Our target was a DUF2283 domain-containing protein from Streptomyces, possibly just one domain of it: MHIDYDRENDTAYVSLVAHVADGAAVRQIPVDGVGADAEVFLDVDASGRLLGIEVIGAGGALPVEVLEQASTG

And our starting point was this 85-residue minibinder: NNPERVLELVVEFVESQSGYGRLSELRDFSDLMKGVDKRIVYDALVELYEEVEKKLKKDPGSVILLERYYLLMKLIVIYKKKLAQ

Co-folded model of the target and the binder:
């Protein structure tokens, strides 16, 4: 499990597996009520299992200690 | 920074994507728009977002329209924050 953070765009991805392959996520589910001025999406595979969490506006949605541990790219 | 040309680039980018835009695709967009007035980019994103929303209401089962809708939603959040800086 690891977190990638793009500081320029303020976007983060929480990967629950070591590598989320291109096309592995076949559905995104938007989630309301997380953070301020942020959009959060759950990435789900073809079997309906959660692969990762995409966080747009990450500075307002994730704790600073989480963002500090993230790979910046 | 021609608004009509920027809108064409936004449409071309969005229509060239498959799947639900990931961080790398979002970064590719911001790299493409490097040096373009962020207000012009934001306005183009909102215009296309509203168009895609109208189409999705008429075809709510369209996977490709939903993918574009979510991609635009993400890019709008990104550029709204860039304008606030």
């Amino acid at each position: 499990m690891h977190i990638d953070y793009d500081r320029e765009n303020d976007t983060a991805y929480v990967s629950l597996v070591a590598h989320v392959a291109d096309g592995a996520a076949v559905r995104q589910i938007p989630v309301d009520g997380v953070g301020a001025d942020a959009e959060v999406f759950l990435d789900v595979d073809a079997s309906g299992r959660l692969l990762g969490i995409e966080v747009i506006g990450a500075g307002g949605a994730l704790p600073v200690e989480v963002l500090e541990q993230a790979s910046t790219g | 920074n021609n608004p009509e040309r920027v809108l064409e680039l936004v449409v071309e980018f969005v229509e060239s994507q498959s799947g639900y835009g990931r961080l790398s695709e979002l970064r590719d967009f911001s790299d493409l728009m490097k040096g373009v007035d962020k207000r012009i980019v934001y306005d183009a994103l909102v215009e296309l977002y509203e168009e895609v929303e109208k189409k999705l209401k008429k075809d709510p089962g369209s996977v490709i329209l939903l993918e574009r809708y979510y991609l635009l939603m993400k890019l709008i959040v990104i550029y709204k924050k860039k304008l606030a800086q």

The site was a surface of strands edged by acidic loops. The binder laid its fourth helix across the target's Phe41, Glu54 and Ile56, while a loop and its second helix reached toward the target's Tyr13, Asp22 and Asn9. Keep in mind that all the structures and effects on binding here were predicted by a model, with nothing measured at the bench. Each variant carried mutations in the binder and faced the best design so far, the incumbent.

## Variant 1

We began with Ser30Leu in helix 2 and Lys82Tyr in helix 4. Both original residues hydrogen-bonded to target Asn9, and the lysine also to the backbone of target Glu8. The variant was inferior by the score. Leucine rested against Asn9 and tyrosine only grazed that loop, so lost hydrogen bonding may have been the cost, though neither mutation could be singled out.

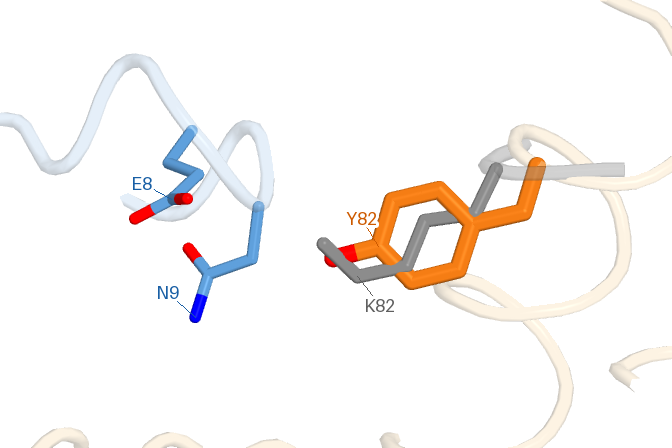
Lys82Tyr is shown with the old side chain gray, the new one orange, and target Glu8 and Asn9 blue. The close-ups each come from a single predicted structure, whose polar contacts are dashed; only those that persist from model to model count as bonds in the text.

## Variant 2

Lys82Tyr came up again, now with Gly21Tyr, at a loop glycine that only brushed target Gln28 and Glu54. The score was about level, and the starting design stayed. Tyr21 added little contact, while Tyr82 this time kept the lysine's hydrogen bonds, perhaps explaining the tolerance.

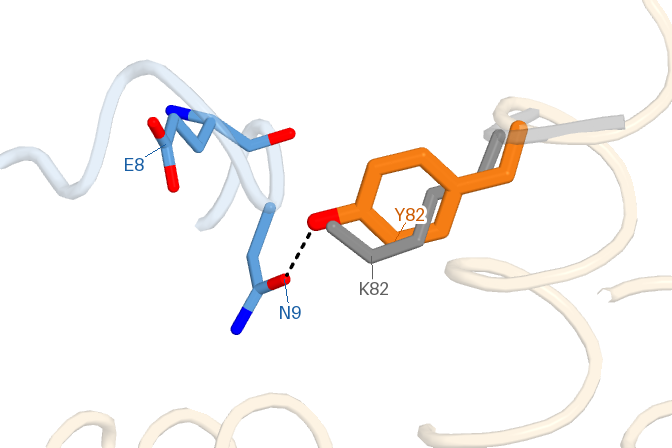
Lys82Tyr appears beside target Glu8 and Asn9.

## Variant 3

Next came Ser24Arg and Leu26Glu in helix 2. The serine had no stable partner, and the leucine skimmed target Asn9, Thr11, Glu54 and Ile56. This pair was superior by the score, and both mutations were carried forward.

Arg24 formed a salt bridge with target Asp22, and the binder's Arg22 gained contacts with target Tyr13 and Val20. Glu26, however, sat near the like charge of target Glu54. The new bridge looked the likelier benefit, but a double mutation could not establish that.

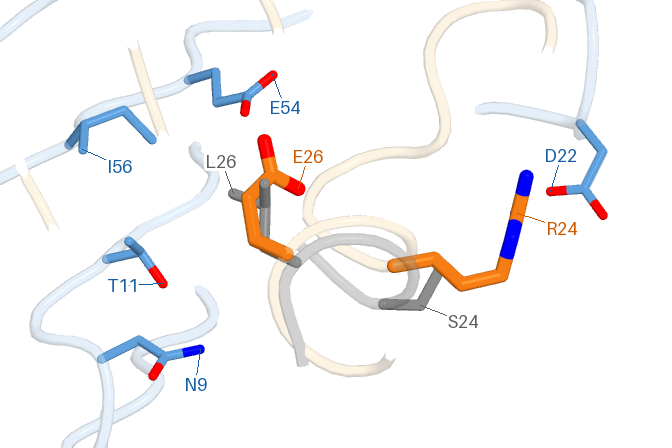
Leu26Glu and Ser24Arg are shown with target Asn9, Thr11, Asp22, Glu54 and Ile56.

## Variant 4

Glu26Asp shortened the acid near target Glu54, while Met73Gln replaced a helix 4 residue lying against target Glu39. By the score, the result was inferior. Asp26 made a backbone hydrogen bond to target Asn9 but still faced Glu54, and Gln73 still met Glu39. A salt bridge from binder Lys34 to target Glu8 disappeared, yet the contacts offered no clear cause.

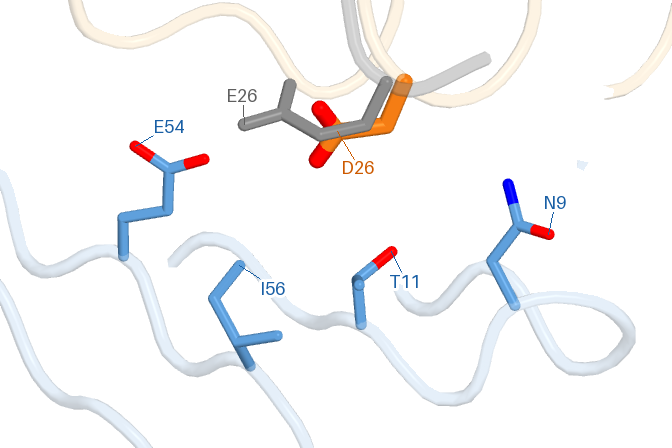
Glu26Asp is drawn with target Asn9, Thr11, Glu54 and Ile56.

## Variant 5

What about removing one hydroxyl? Tyr70Phe did that to a helix 4 ring nestled against target Gln28, Pro30 and Phe41. The score hardly moved, and tyrosine stayed. Phenylalanine kept the same partners, suggesting that the ring did the work. The binder's Lys34 bridge vanished here too, at no apparent cost.

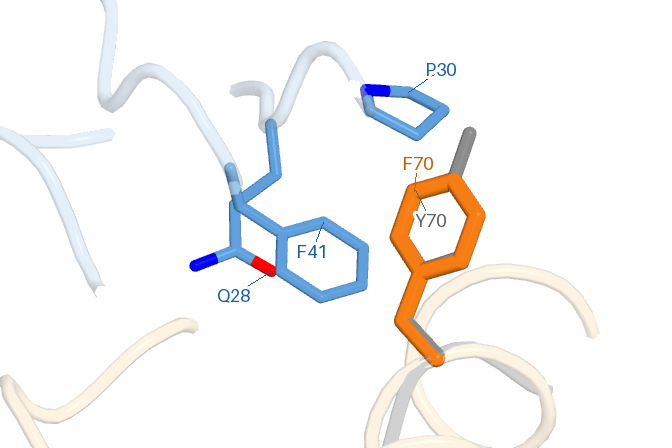
Tyr70Phe appears with target Gln28, Pro30 and Phe41.

## Variant 6

Leu23His changed a loop residue tucked against target Thr11, Ala12, Tyr13 and Glu54. It proved inferior by the score. Now, histidine kept all those neighbours and even added hydrogen bonds, to Thr11 and, through the backbone, to Glu54. Plausibly these did not repay the cost of taking a polar ring out of water.

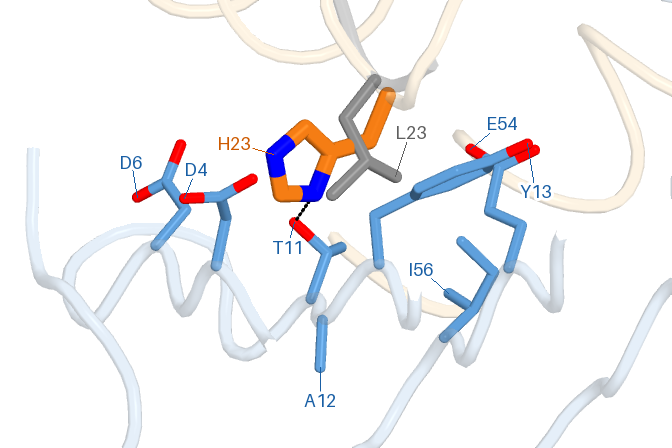
Leu23His is shown among target residues including Thr11, Ala12, Tyr13 and Glu54.

## Variant 7

In helix 4, Ile78Leu moved a branch on a side chain that leaned on target Asn9, Thr11 and Ile56. The score rated it inferior. Of those partners, leucine kept only Asn9, and several contacts elsewhere rearranged. Since the two residues are similarly hydrophobic, shape was the likely issue.

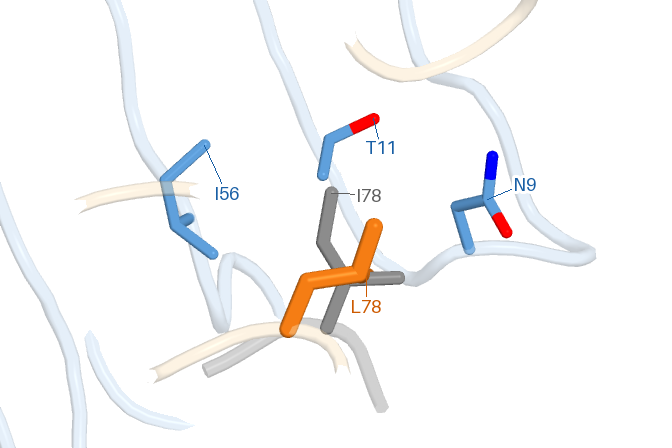
Ile78Leu is drawn beside target Asn9, Thr11 and Ile56.

## Variant 8

Back in the loop, Leu23Lys put a positive charge where leucine met target Thr11, Ala12, Tyr13 and Glu54. This variant was far inferior by the score. Lysine left that patch for a salt bridge with target Asp4, and binder Arg24 lost its bridge to target Asp22. Even on an acidic target, a new charge pair apparently could not replace the leucine's packing.

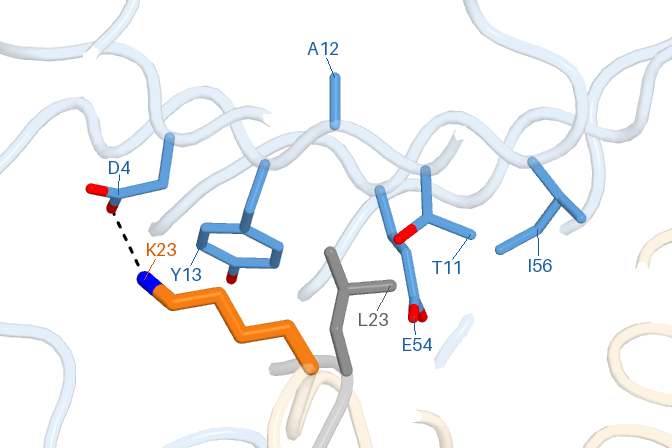
Leu23Lys appears with target residues including Asp4, Thr11, Ala12 and Tyr13.

## Variant 9

Arg24Asn replaced the arginine that paired with target Asp22. The outcome was inferior by the score. Asparagine, shorter and neutral, found no lasting partner. Because this mutation came alone, it supported the idea that arginine's reach and charge had helped in variant 3.

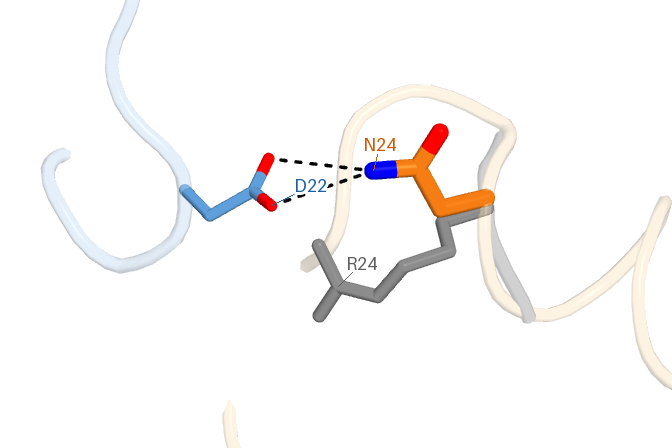
Arg24Asn is shown with target Asp22.

## Variant 10

Leu23Pro arrived together with Lys81Ser. The leucine covered the patch around target Tyr13, and the lysine, in helix 4, formed a salt bridge with target Asp10. By the score, the pair was far inferior. Neither replacement held on to the target, and binder Arg22 let go of target Val20 and Asp22. Proline may have distorted the loop, but the lost lysine could have shared the blame.

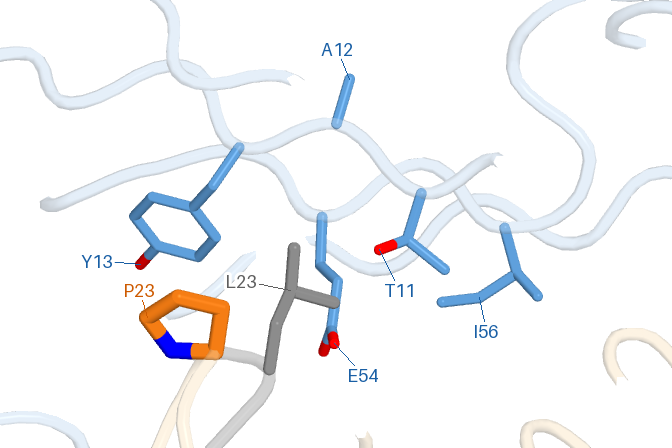
Leu23Pro is drawn with target Thr11, Ala12, Tyr13, Glu54 and Ile56.

## Variant 11

Ser30Tyr put a large ring in place of the serine hydrogen-bonded to target Asn9. It roughly tied on the score and was not kept. Tyrosine lay against target Glu8 and hydrogen-bonded there instead, so one polar contact with this loop could perhaps stand in for another.

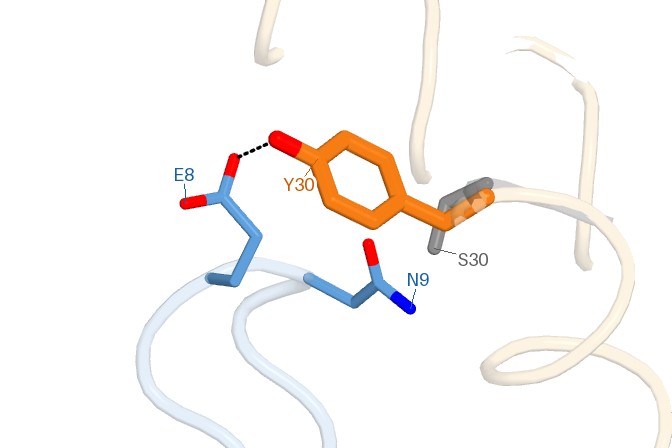
Ser30Tyr appears beside target Glu8 and Asn9.

## Variant 12

Met73Tyr and Lys74Ser changed neighbours in helix 4. The methionine touched target Glu39. The lysine lay along target Phe41 and Ile56, hydrogen-bonded to Gln28 and paired with Glu54. The score placed this variant far inferior to the incumbent.

Tyr73 met target Phe41, Ser74 managed only a hydrogen bond to target Glu54, and the whole binder shifted, its Tyr20 leaving target Val26, Arg27 and Gln28. Losing lysine's long chain and charged tip was a plausible cause, although the bulkier tyrosine may have contributed.

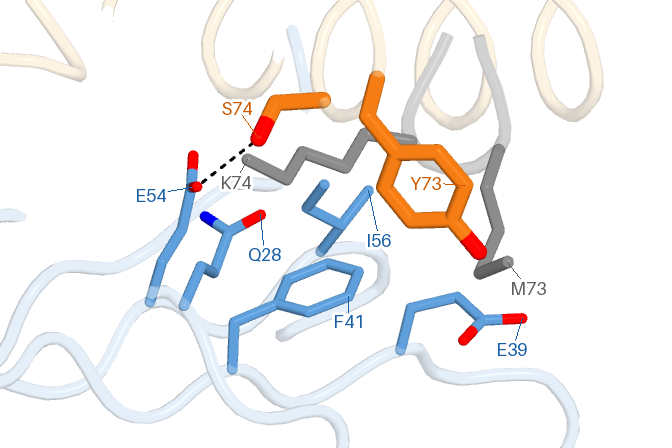
Lys74Ser and Met73Tyr are shown with target Gln28, Glu39, Phe41, Glu54 and Ile56.

## Variant 13

Asn2Ser took us to a loop residue near the binder's amino terminus, with no consistent target contact. It was superior by the score and joined the incumbent. Serine found no partner either, and the binder's Lys34 bridge to target Glu8 was lost, so the contacts did not explain the gain.

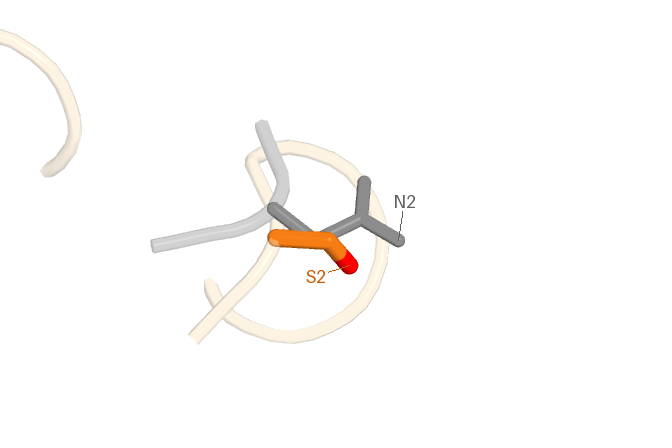
Asn2Ser is shown with no target residue near enough to draw.

## Variant 14

On that background, Leu23Glu placed an acid where leucine touched target Thr11, Ala12, Tyr13 and Glu54. It came out inferior by the score. Glutamate retained only Tyr13, adding a hydrogen bond to its backbone. Reduced nonpolar packing probably outweighed that bond.

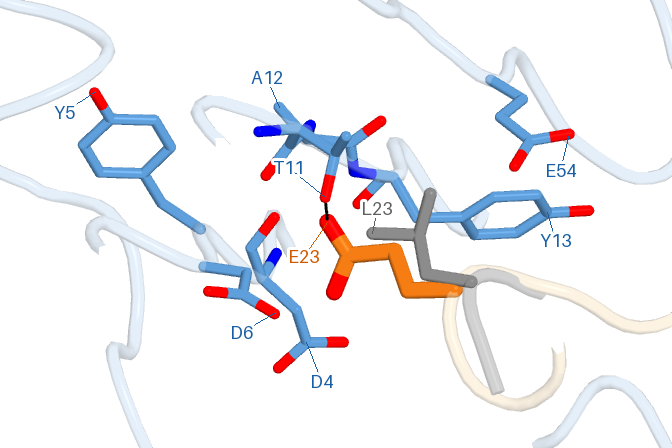
Leu23Glu appears among target residues including Thr11, Ala12, Tyr13 and Glu54.

## Variant 15

Arg22Leu and Leu23Asp altered the loop together. The arginine engaged target Tyr13, Val20 and Asp22, while the leucine occupied its usual patch around Tyr13. This combination was far inferior by the score. Leu22 made no stable contact, Asp23 scarcely reached the target, and binder Arg24 lost its salt bridge. The loop seemed to have lost its grip, through either mutation or both.

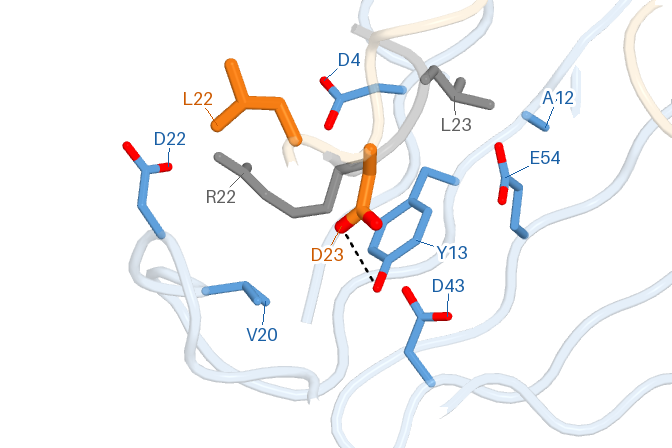
Leu23Asp and Arg22Leu are drawn with target residues including Tyr13, Val20, Asp22 and Glu54.

## Variant 16

Ile78His introduced a polar ring where isoleucine met target Asn9, Thr11 and Ile56. The score judged it far inferior. Histidine hydrogen-bonded to Asn9 but, like leucine earlier, lost Thr11 and Ile56. Binder Lys82 also lost its bond to the backbone of target Glu8. Polarity may have compounded a poor fit.

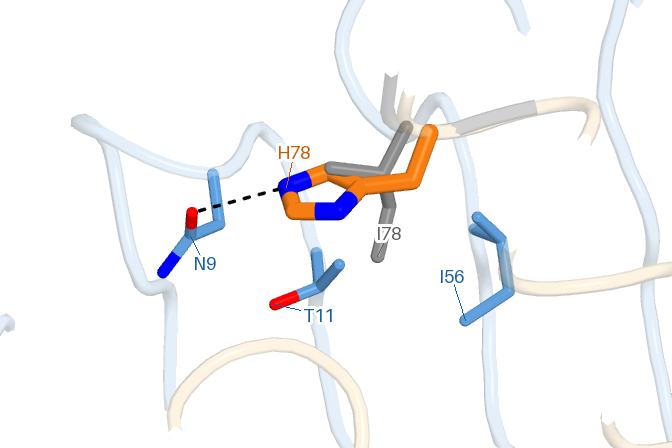
Ile78His is shown beside target Asn9, Thr11 and Ile56.

## Variant 17

Tyr70Phe returned on the newer incumbent, whose tyrosine still rested on target Gln28, Pro30 and Phe41. The score was essentially unchanged, so tyrosine remained. Phenylalanine preserved those contacts, again suggesting a dispensable hydroxyl.

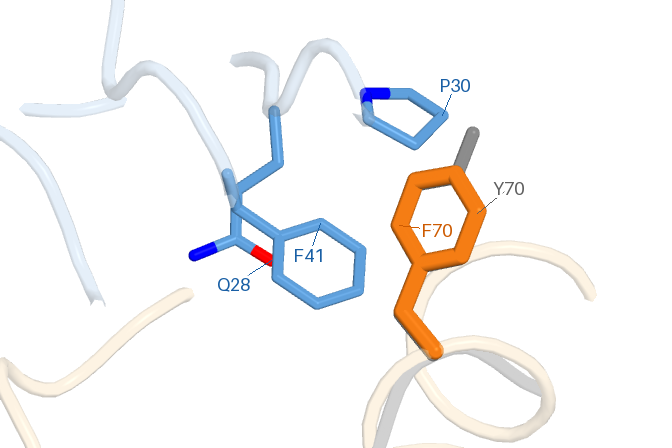
Tyr70Phe is drawn with target Gln28, Pro30 and Phe41.

## What the predictions favored

The best design overall carried Asn2Ser, Ser24Arg and Leu26Glu. It was far superior to the start by the score, with a confidently predicted interface, and it read: NSPERVLELVVEFVESQSGYGRLREERDFSDLMKGVDKRIVYDALVELYEEVEKKLKKDPGSVILLERYYLLMKLIVIYKKKLAQ

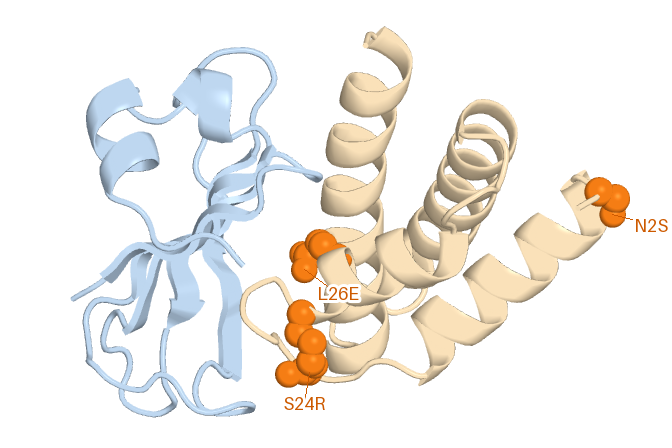
The whole final complex shows the target in pale blue and the binder in pale orange, with side chains that differ from the start as orange spheres.

So what did this target want? The predictions favored well-fitted nonpolar side chains at two binder positions: leucine at 23, against target Thr11, Ala12 and Tyr13, and isoleucine at 78, against target Thr11 and Ile56. At binder position 70, either tyrosine or phenylalanine served.

Around that packing, they favored long, positive side chains, most clearly binder Arg24 facing target Asp22. The binder's Arg22, Lys74 and Lys81, paired with target Asp22, Glu54 and Asp10 respectively, also looked worth keeping, though each was changed only alongside another mutation. Binder positions 30 and 82 seemed best served by side chains that hydrogen-bonded to the target's Glu8 or Asn9.

What the predictions disfavored was polarity or charge at binder position 23, a different shape at 78, and short neutral residues in place of those positive ones. At both 23 and 78, a new polar contact never made up for losing the nonpolar side chain that fitted.